# Substitutions in a minibinder against a DUF4288 domain-containing protein

The target is a DUF4288 domain-containing protein from Actinomycetes, possibly a single domain of a longer chain. Its binding site combines a helix, an exposed strand and neighbouring loops, offering hydrophobic surface bordered by charged residues.

Target sequence: MTGPSPSARRSRGAGGRRARRSVRRHPPDADAWFGVRCVFRHGESRYEERVVIVRADDFALAIARAEDEAARYAVDVDAEYLGLAQAFALVDDPGDGAEVFSLMRDSDLPPDEYLDAFFDTGDERQGGVGAASGRPEPPR

Starting binder, 78 residues: GELLLEAEGTADERNRFVVDLGDVGEYPLSDLVIVPTVNGVEEQAIYTRNTEKNTLTVEFQDPVDPDDEVTVSIYERQ

Predicted complex (target, then binder):
Amino acid sequence: MTGPSPSARRSRGAGGRRARRSVRRHPPDADAWFGVRCVFRHGESRYEERVVIVRADDFALAIARAEDEAARYAVDVDAEYLGLAQAFALVDDPGDGAEVFSLMRDSDLPPDEYLDAFFDTGDERQGGVGAASGRPEPPR
Amino acid sequence: GELLLEAEGTADERNRFVVDLGDVGEYPLSDLVIVPTVNGVEEQAIYTRNTEKNTLTVEFQDPVDPDDEVTVSIYERQ
């Protein structure tokens, strides 16, 4: 079966641009695509965030499906699933150029301070050997 | 289905609302329907389940004003 599989948004909107940035009035319809980020621990100090996509009728079912996959994955790679799953609905069907995540935040911060506040991964980026013990505590 | 839990309040400064699931956290998620609203209007959000803390965090994809009333209603799936 090789029928087209356009995103529901593109099919309904007759062109993605008009619907791409509008606020949705309702939750996604049944049988939608969701991304689900699950968090795992490998050994003592290594952590993995892993995003899978699933089809489901709502986000609770999406998380349930993704956690089943996470349990299997954890056994396969000898990791611990930490029981944290974050689900978000995809705007487009998966594919080249598809929007899979969008989040708007209001902030009075200038751009570089905004990025530091919400996207700085400093300590985990420095979590190698130099951070093992005796890491200096930054001033508060 | 039957309303199992309803939490009301305001979103925090990071646009999130955290629900302590209590006994509802013992349900399989496949048995639940979760409906978040802002000022009575159902809104699109990002949903984080933390099994260790037994919480559901709802982060709204569009910013919510500090005075907006957030409600998260959890029903048993039919």
């Amino acid at each position: 079966m090789t029928g087209p599989s356009p995103s529901a948004r593109r099919s309904r909107g007759a062109g993605g641009r008009r619907a791409r940035r509008s606020v949705r009035r309702h939750p996604p319809d049944a049988d939608a695509w969701f991304g689900v980020r699950c968090v795992f621990r490998h050994g003592e100090s290594r952590y993995e965030e892993r995003v899978v996509i699933v089809r489901a009728d709502d986000f609770a079912l999406a998380i349930a499906r993704a956690e089943d996959e996470a349990a299997r994955y954890a056994v396969d790679v000898d990791a611990e699933y930490l029981g944290l799953a974050q689900a978000f609905a995809l705007v487009d069907d998966p594919g080249d150029g598809a929007e899979v995540f969008s989040l708007m935040r209001d902030s009075d911060l200038p751009p570089d301070e905004y990025l530091d506040a919400f996207f700085d991964t400093g300590d985990e980026r420095q979590g190698g050997v130099g951070a093992a013990s005796g890491r200096p505590e930054p001033p508060r | 289905g039957e309303l199992l839990l309803e939490a009301e309040g305001t979103a925090d400064e990071r646009n999130r609302f955290v629900v302590d699931l209590g006994d509802v956290g013992e349900y399989p998620l496949s048995d639940l329907v979760i409906v978040p609203t802002v000022n009575g209007v159902e809104e699109q959000a990002i949903y984080t389940r933390n099994t260790e803390k037994n919480t559901l965090t709802v982060e709204f994809q569009d910013p919510v004003d500090p005075d907006d009333e957030v409600t998260v209603s959890i029903y048993e799936r039919q």

All structures and binding effects described here are computed, not measured. Each step modifies the reference, the best design so far, and is compared with it.

## F60L

Binder Phe60, in the fifth strand, only grazes target Leu103. After F60L, the predicted interface is about as stable as before. Leucine stays equally peripheral, suggesting that the ring adds little, and the reference stands.

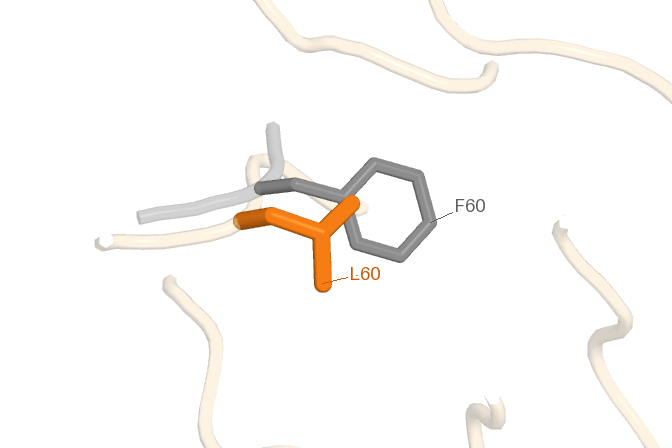
Close-up of F60L, with the old side chain gray and the new orange; target residues, blue in other close-ups, are too distant to appear. Each close-up shows one of several predicted models, with close polar atoms joined by dashes; only those that persist from model to model count as bonds in the text.

## T48Y and R77M

In the binder's fourth strand, Thr48 lies against target Leu84 and hydrogen-bonds to Gln86. Binder Arg77, near the C-terminus, forms a salt bridge with target Asp58 and rests on Leu61. The T48Y and R77M variant is predicted to be a far weaker binder and is dropped. Its placement is too uncertain to assign contacts; crowding by tyrosine and loss of charge are both possible causes.

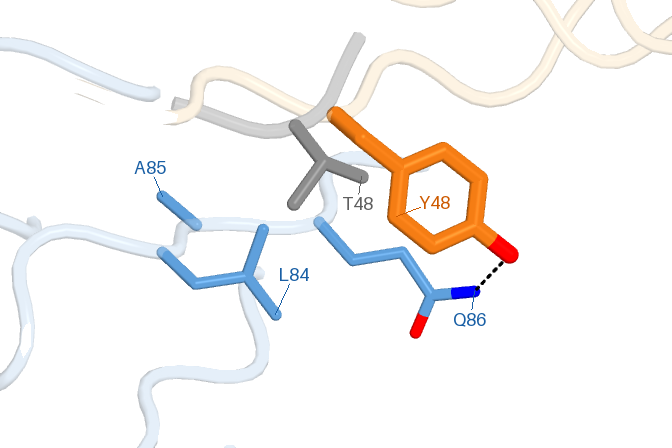
T48Y with target Leu84, Ala85 and Gln86.

## V33I and V38A

In the binder's third strand, Val33 brushes target Asp58, while Val38 has no lasting partner. With V33I and V38A, modelled affinity stays about where it was. Neither new side chain engages further, although binder Leu56 reaches target Phe59. Neither substitution is kept.

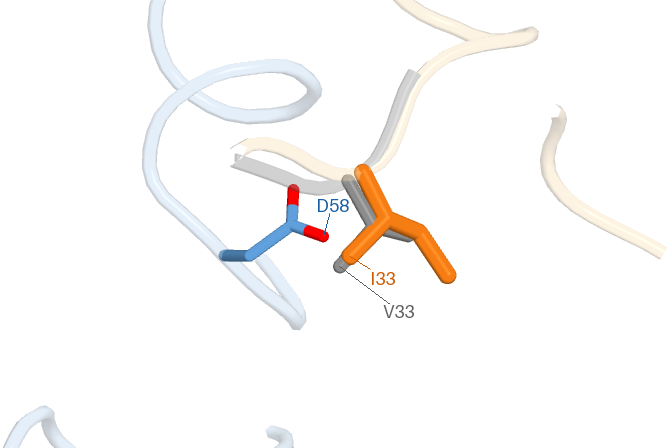
V33I beside target Asp58.

## E59D and R77F

Binder Glu59, in the fifth strand, contacts target Leu103 and pairs with Arg105, while binder Arg77 holds target Asp58 and Leu61. Swapped into the reference, E59D and R77F impair predicted binding and are rejected. The shorter aspartate keeps its salt bridge but loses Leu103, and phenylalanine turns to target His26. Either change could be responsible.

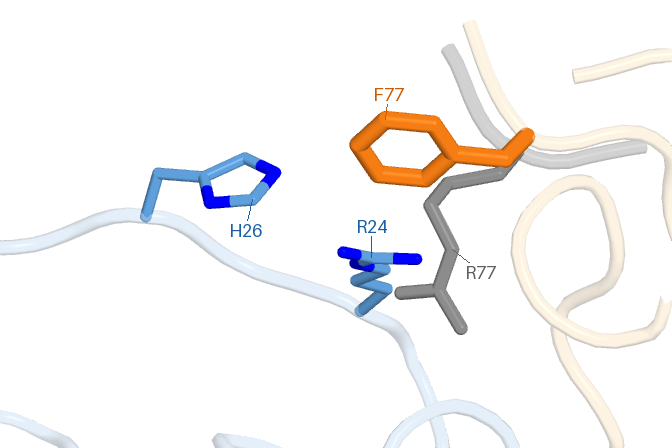
R77F with target Arg24 and His26, the old binder overlaid on the new pose.

## L32V

Binder Leu32, in the third strand, skims target Asp58 and Ala60. As a result of L32V, computed affinity is neither appreciably gained nor lost. Valine skims only Ala60, and binder Gln44 meets target Arg25. These marginal contacts seem unimportant, and leucine stays.

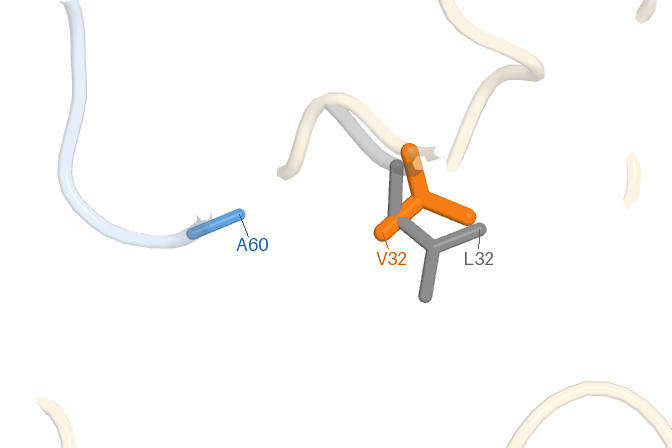
L32V with target Ala60, the old binder overlaid on the new pose.

## R77A

This step alone truncates binder Arg77, the partner of target Asp58 and Leu61, with no accompanying substitution. The computed outcome is strongly negative for binding. Alanine makes no persistent contact, and binder Pro63 loses target Arg105 as the binder shifts. Arginine is retained; it probably anchors this edge by combining a charged tip with a long aliphatic stem.

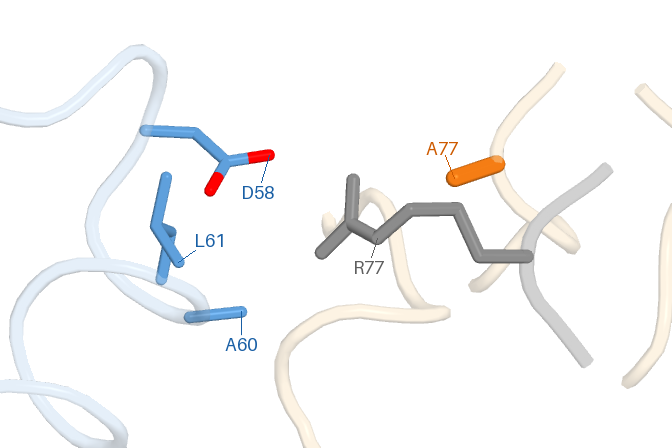
R77A with target Asp58, Ala60 and Leu61.

## E52R

Binder Glu52 occupies a loop and makes no regular contact with the target. After E52R, the interface is predicted to be more stable. Arginine forms a salt bridge with target Glu80 and a hydrogen bond to the Leu82 backbone. Reversing the charge near an acidic residue apparently outweighs the lost contacts of binder Glu59 and Pro63 with target Arg105. This variant becomes the reference.

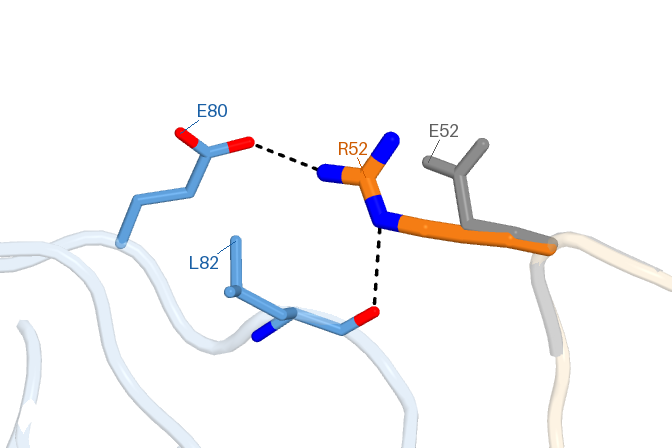
E52R with target Glu80 and Leu82, the old binder overlaid on the new pose.

## A45K and V64I

Binder Ala45, in the fourth strand, lightly touches target Phe59 and Ala87; the binder's loop residue Val64 has no stable contact. The A45K and V64I variant is modelled as neither stronger nor weaker, and is set aside. Lysine merely grazes Phe59, isoleucine remains unengaged, and binder Ile46 loses target Phe88 without evident cost.

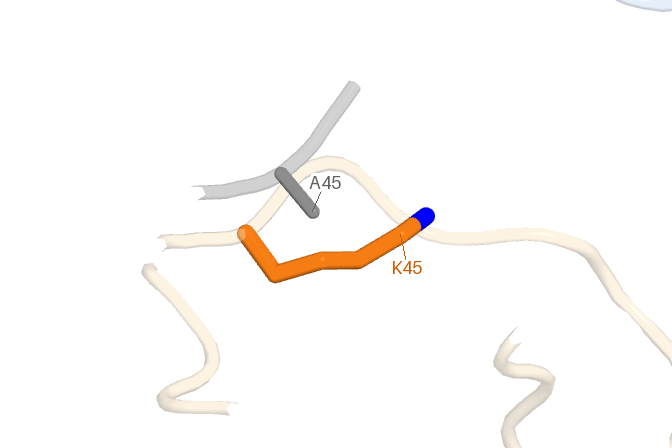
A45K, with no target residue near enough to draw.

## Y47I and T51R

Binder Tyr47, in the fourth strand, leans on target Phe59 and shares a backbone hydrogen bond with Ala87. Binder Thr51, in the following loop, bonds to target Gly83. With Y47I and T51R, predicted affinity rises, and both enter the reference.

Isoleucine preserves the tyrosine's contacts, while arginine keeps the backbone bond to Gly83 and adds a salt bridge with Glu67 on the target helix. Binder Arg52 and Pro63 settle against target Leu82 and Arg105, respectively, as binder Ile46 and Arg49 leave target Phe88 and Ile63. The new charge pair is a plausible cause, but neither substitution is tested alone.

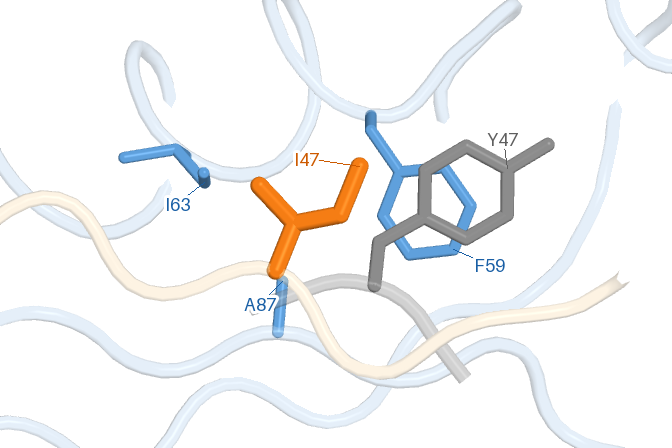
Y47I with target Phe59, Ile63 and Ala87.

## Q61M

The binder's loop residue Gln61 hydrogen-bonds to the backbone of target Ser102 and Met104. Swapped into the reference, Q61M scarcely alters expected binding and is not kept. Methionine trades the Ser102 bond for packing against target Phe101, while the main-chain bond to Met104 survives. New contacts between the chains' N-terminal segments bring no apparent benefit.

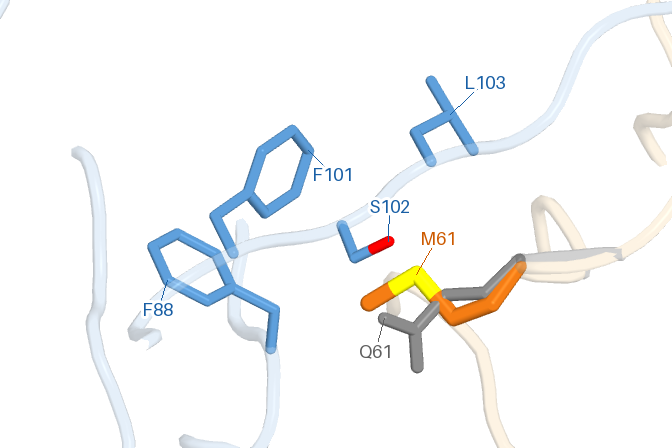
Q61M with target Phe88, Phe101, Ser102 and Leu103, the old binder overlaid on the new pose.

## D62N

Binder Asp62, in the same loop, just reaches target Met104. With D62N, predicted affinity is essentially neither gained nor lost. Asparagine makes the same faint contact, so the charge seems dispensable. Binder Arg49 regains target Ile63, but the reference is unchanged.

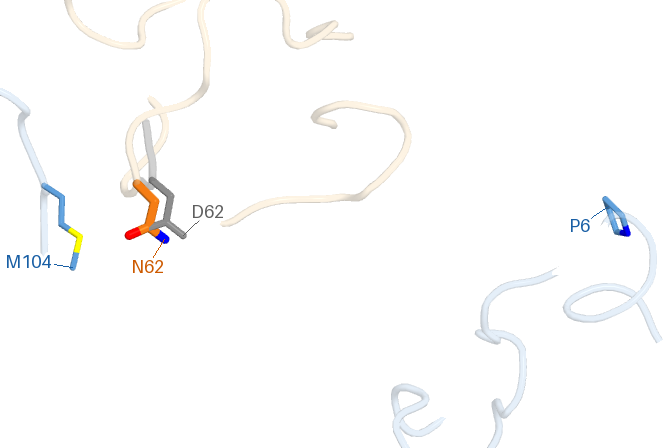
D62N with target Pro6 and Met104.

## D62E and R77A

This step lengthens binder Asp62, beside target Met104, and truncates binder Arg77, which engages target Asp58 and Leu61. The computed outcome is negative for binding, and the pair is discarded. Glutamate contacts target Arg20, Arg21 and Met104, but alanine finds no partner. Given its effect alone, R77A is the likelier cause.

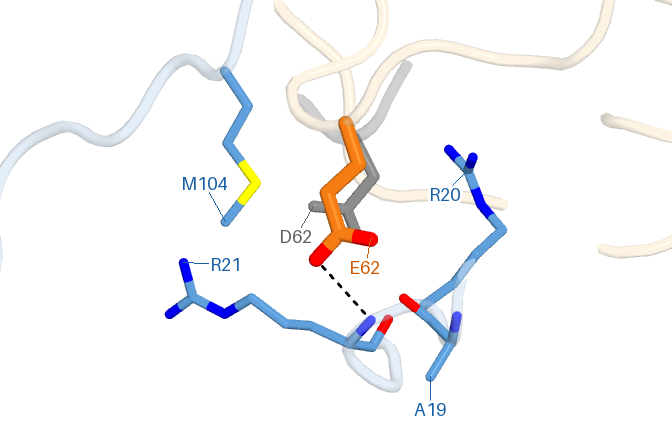
D62E with target Ala19, Arg20, Arg21 and Met104, the old binder overlaid on the new pose.

## I34M and R77G

Binder Ile34, in the third strand, sits against target Ala60, and binder Arg77 pairs with target Asp58. After I34M and R77G, the modelled interface is less stable, so neither is adopted. Methionine additionally reaches target Phe59, but this apparently cannot offset the contacts that glycine forfeits.

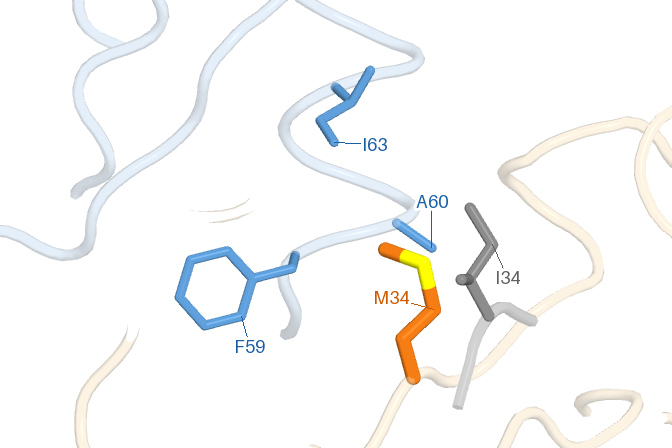
I34M with target Phe59, Ala60 and Ile63.

## Q61I and R77F

Binder Gln61 bonds to target Ser102 and Met104, and binder Arg77 to target Asp58. The Q61I and R77F variant is predicted to be the weaker binder and is dropped. Isoleucine retains only the backbone bond to Met104, and phenylalanine finds no lasting contact. Since Q61M tolerates losing the Ser102 bond, the missing arginine probably matters more.

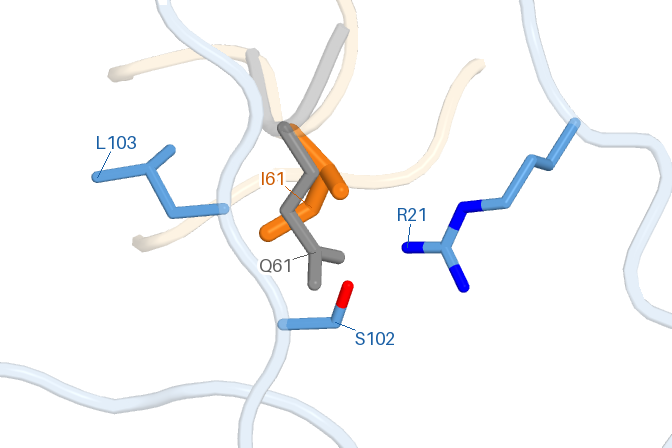
Q61I with target Arg21, Ser102 and Leu103, the old binder overlaid on the new pose.

## I46V

Binder Ile46, in the fourth strand, nestles among target Gln86, Phe101 and Leu103. With I46V, computed affinity stays roughly level. Valine loses Leu103 but keeps the others, suggesting that a smaller branched side chain suffices. The reference retains isoleucine.

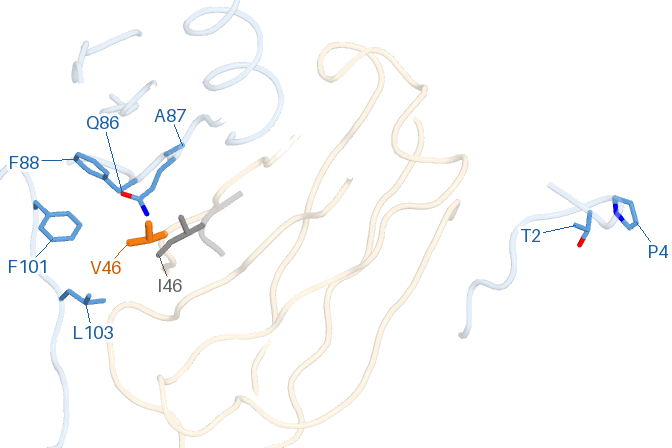
I46V with nearby target residues, including Gln86, Phe88, Phe101 and Leu103.

## Q61Y and R77M

Binder Gln61 and Arg77, partners of the target's Ser102–Met104 loop and Asp58, respectively, now become tyrosine and methionine. Together the changes impair predicted binding and are rejected. Tyrosine keeps the Met104 bond and exchanges Ser102 for the backbone of target Ala89. Methionine hardly reaches Asp58, suggesting that length without charge cannot replace arginine.

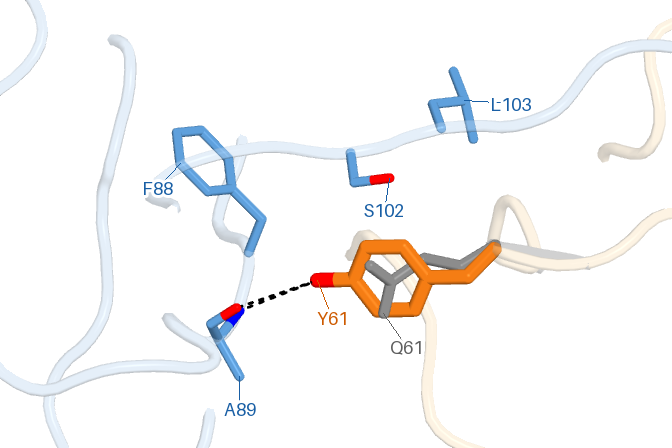
Q61Y with target Phe88, Ala89, Ser102 and Leu103, the old binder overlaid on the new pose.

## D62R

D62R reverses the charge of binder Asp62, at the fringe of target Met104. As a result, little modelled affinity is gained or lost, and aspartate stays. Arginine lies more fully against Met104, but as with asparagine, the position appears indifferent to charge.

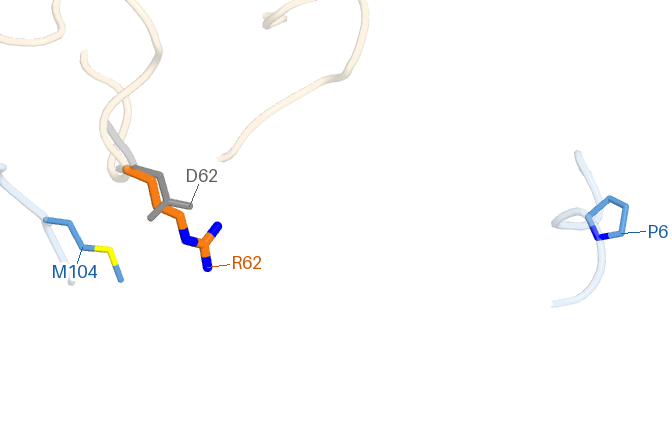
D62R with target Pro6 and Met104.

## E26K and A45V

The binder's loop residue Glu26 has no consistent contact, while binder Ala45 brushes target Phe59, Ala87 and Phe88. The computed outcome of E26K and A45V is about flat for binding, and neither is kept. Lysine stays unengaged; valine presses against Phe59, perhaps offset by binder Arg52 slipping off target Leu82.

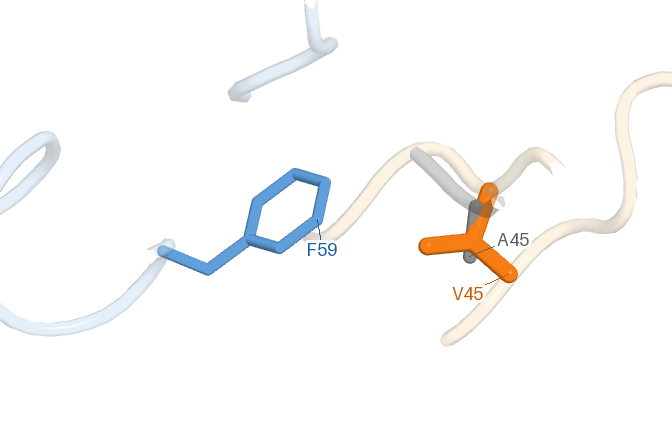
A45V with target Phe59, the old binder overlaid on the new pose.

## The design carrying Y47I, T51R and E52R

The best design combines Y47I, T51R and E52R. It is predicted to bind far better than the start, through a confidently modelled interface.

Final binder: GELLLEAEGTADERNRFVVDLGDVGEYPLSDLVIVPTVNGVEEQAIITRNRRKNTLTVEFQDPVDPDDEVTVSIYERQ

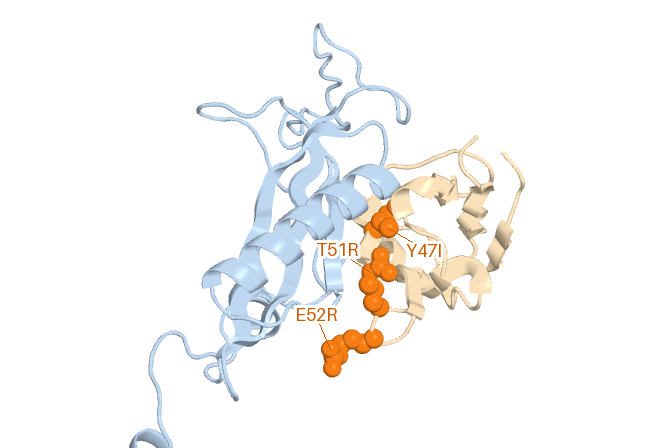
The final complex, with the target pale blue, the binder pale orange and side chains that differ from the start as orange spheres.

The predictions favor a binder that pairs with the target's exposed strand, the backbones of binder positions 47, 49 and 51 bonding to target Ala87, Ala85 and Gly83. Hydrophobic side chains flank this pairing: binder Ile46 against target Phe101 and Leu103, and binder Leu29, Ile34 and Ile47 against the helix. Binder position 61 adds a backbone bond to target Met104 that survives every side chain tried.

Around this core, the predictions favor arginines at binder positions 51, 52 and 77, facing target Glu67, Glu80 and Asp58. The evidence is clearest for 52 and 77, each changed alone. Replacing Arg77 is the main thing to avoid, since every variant lacking it fares worse, and bulk at binder position 48 warrants caution, although its effect is not isolated. The substitutions tried at peripheral binder positions such as 32, 33, 45, 60 and 62 bring no evident predicted gain.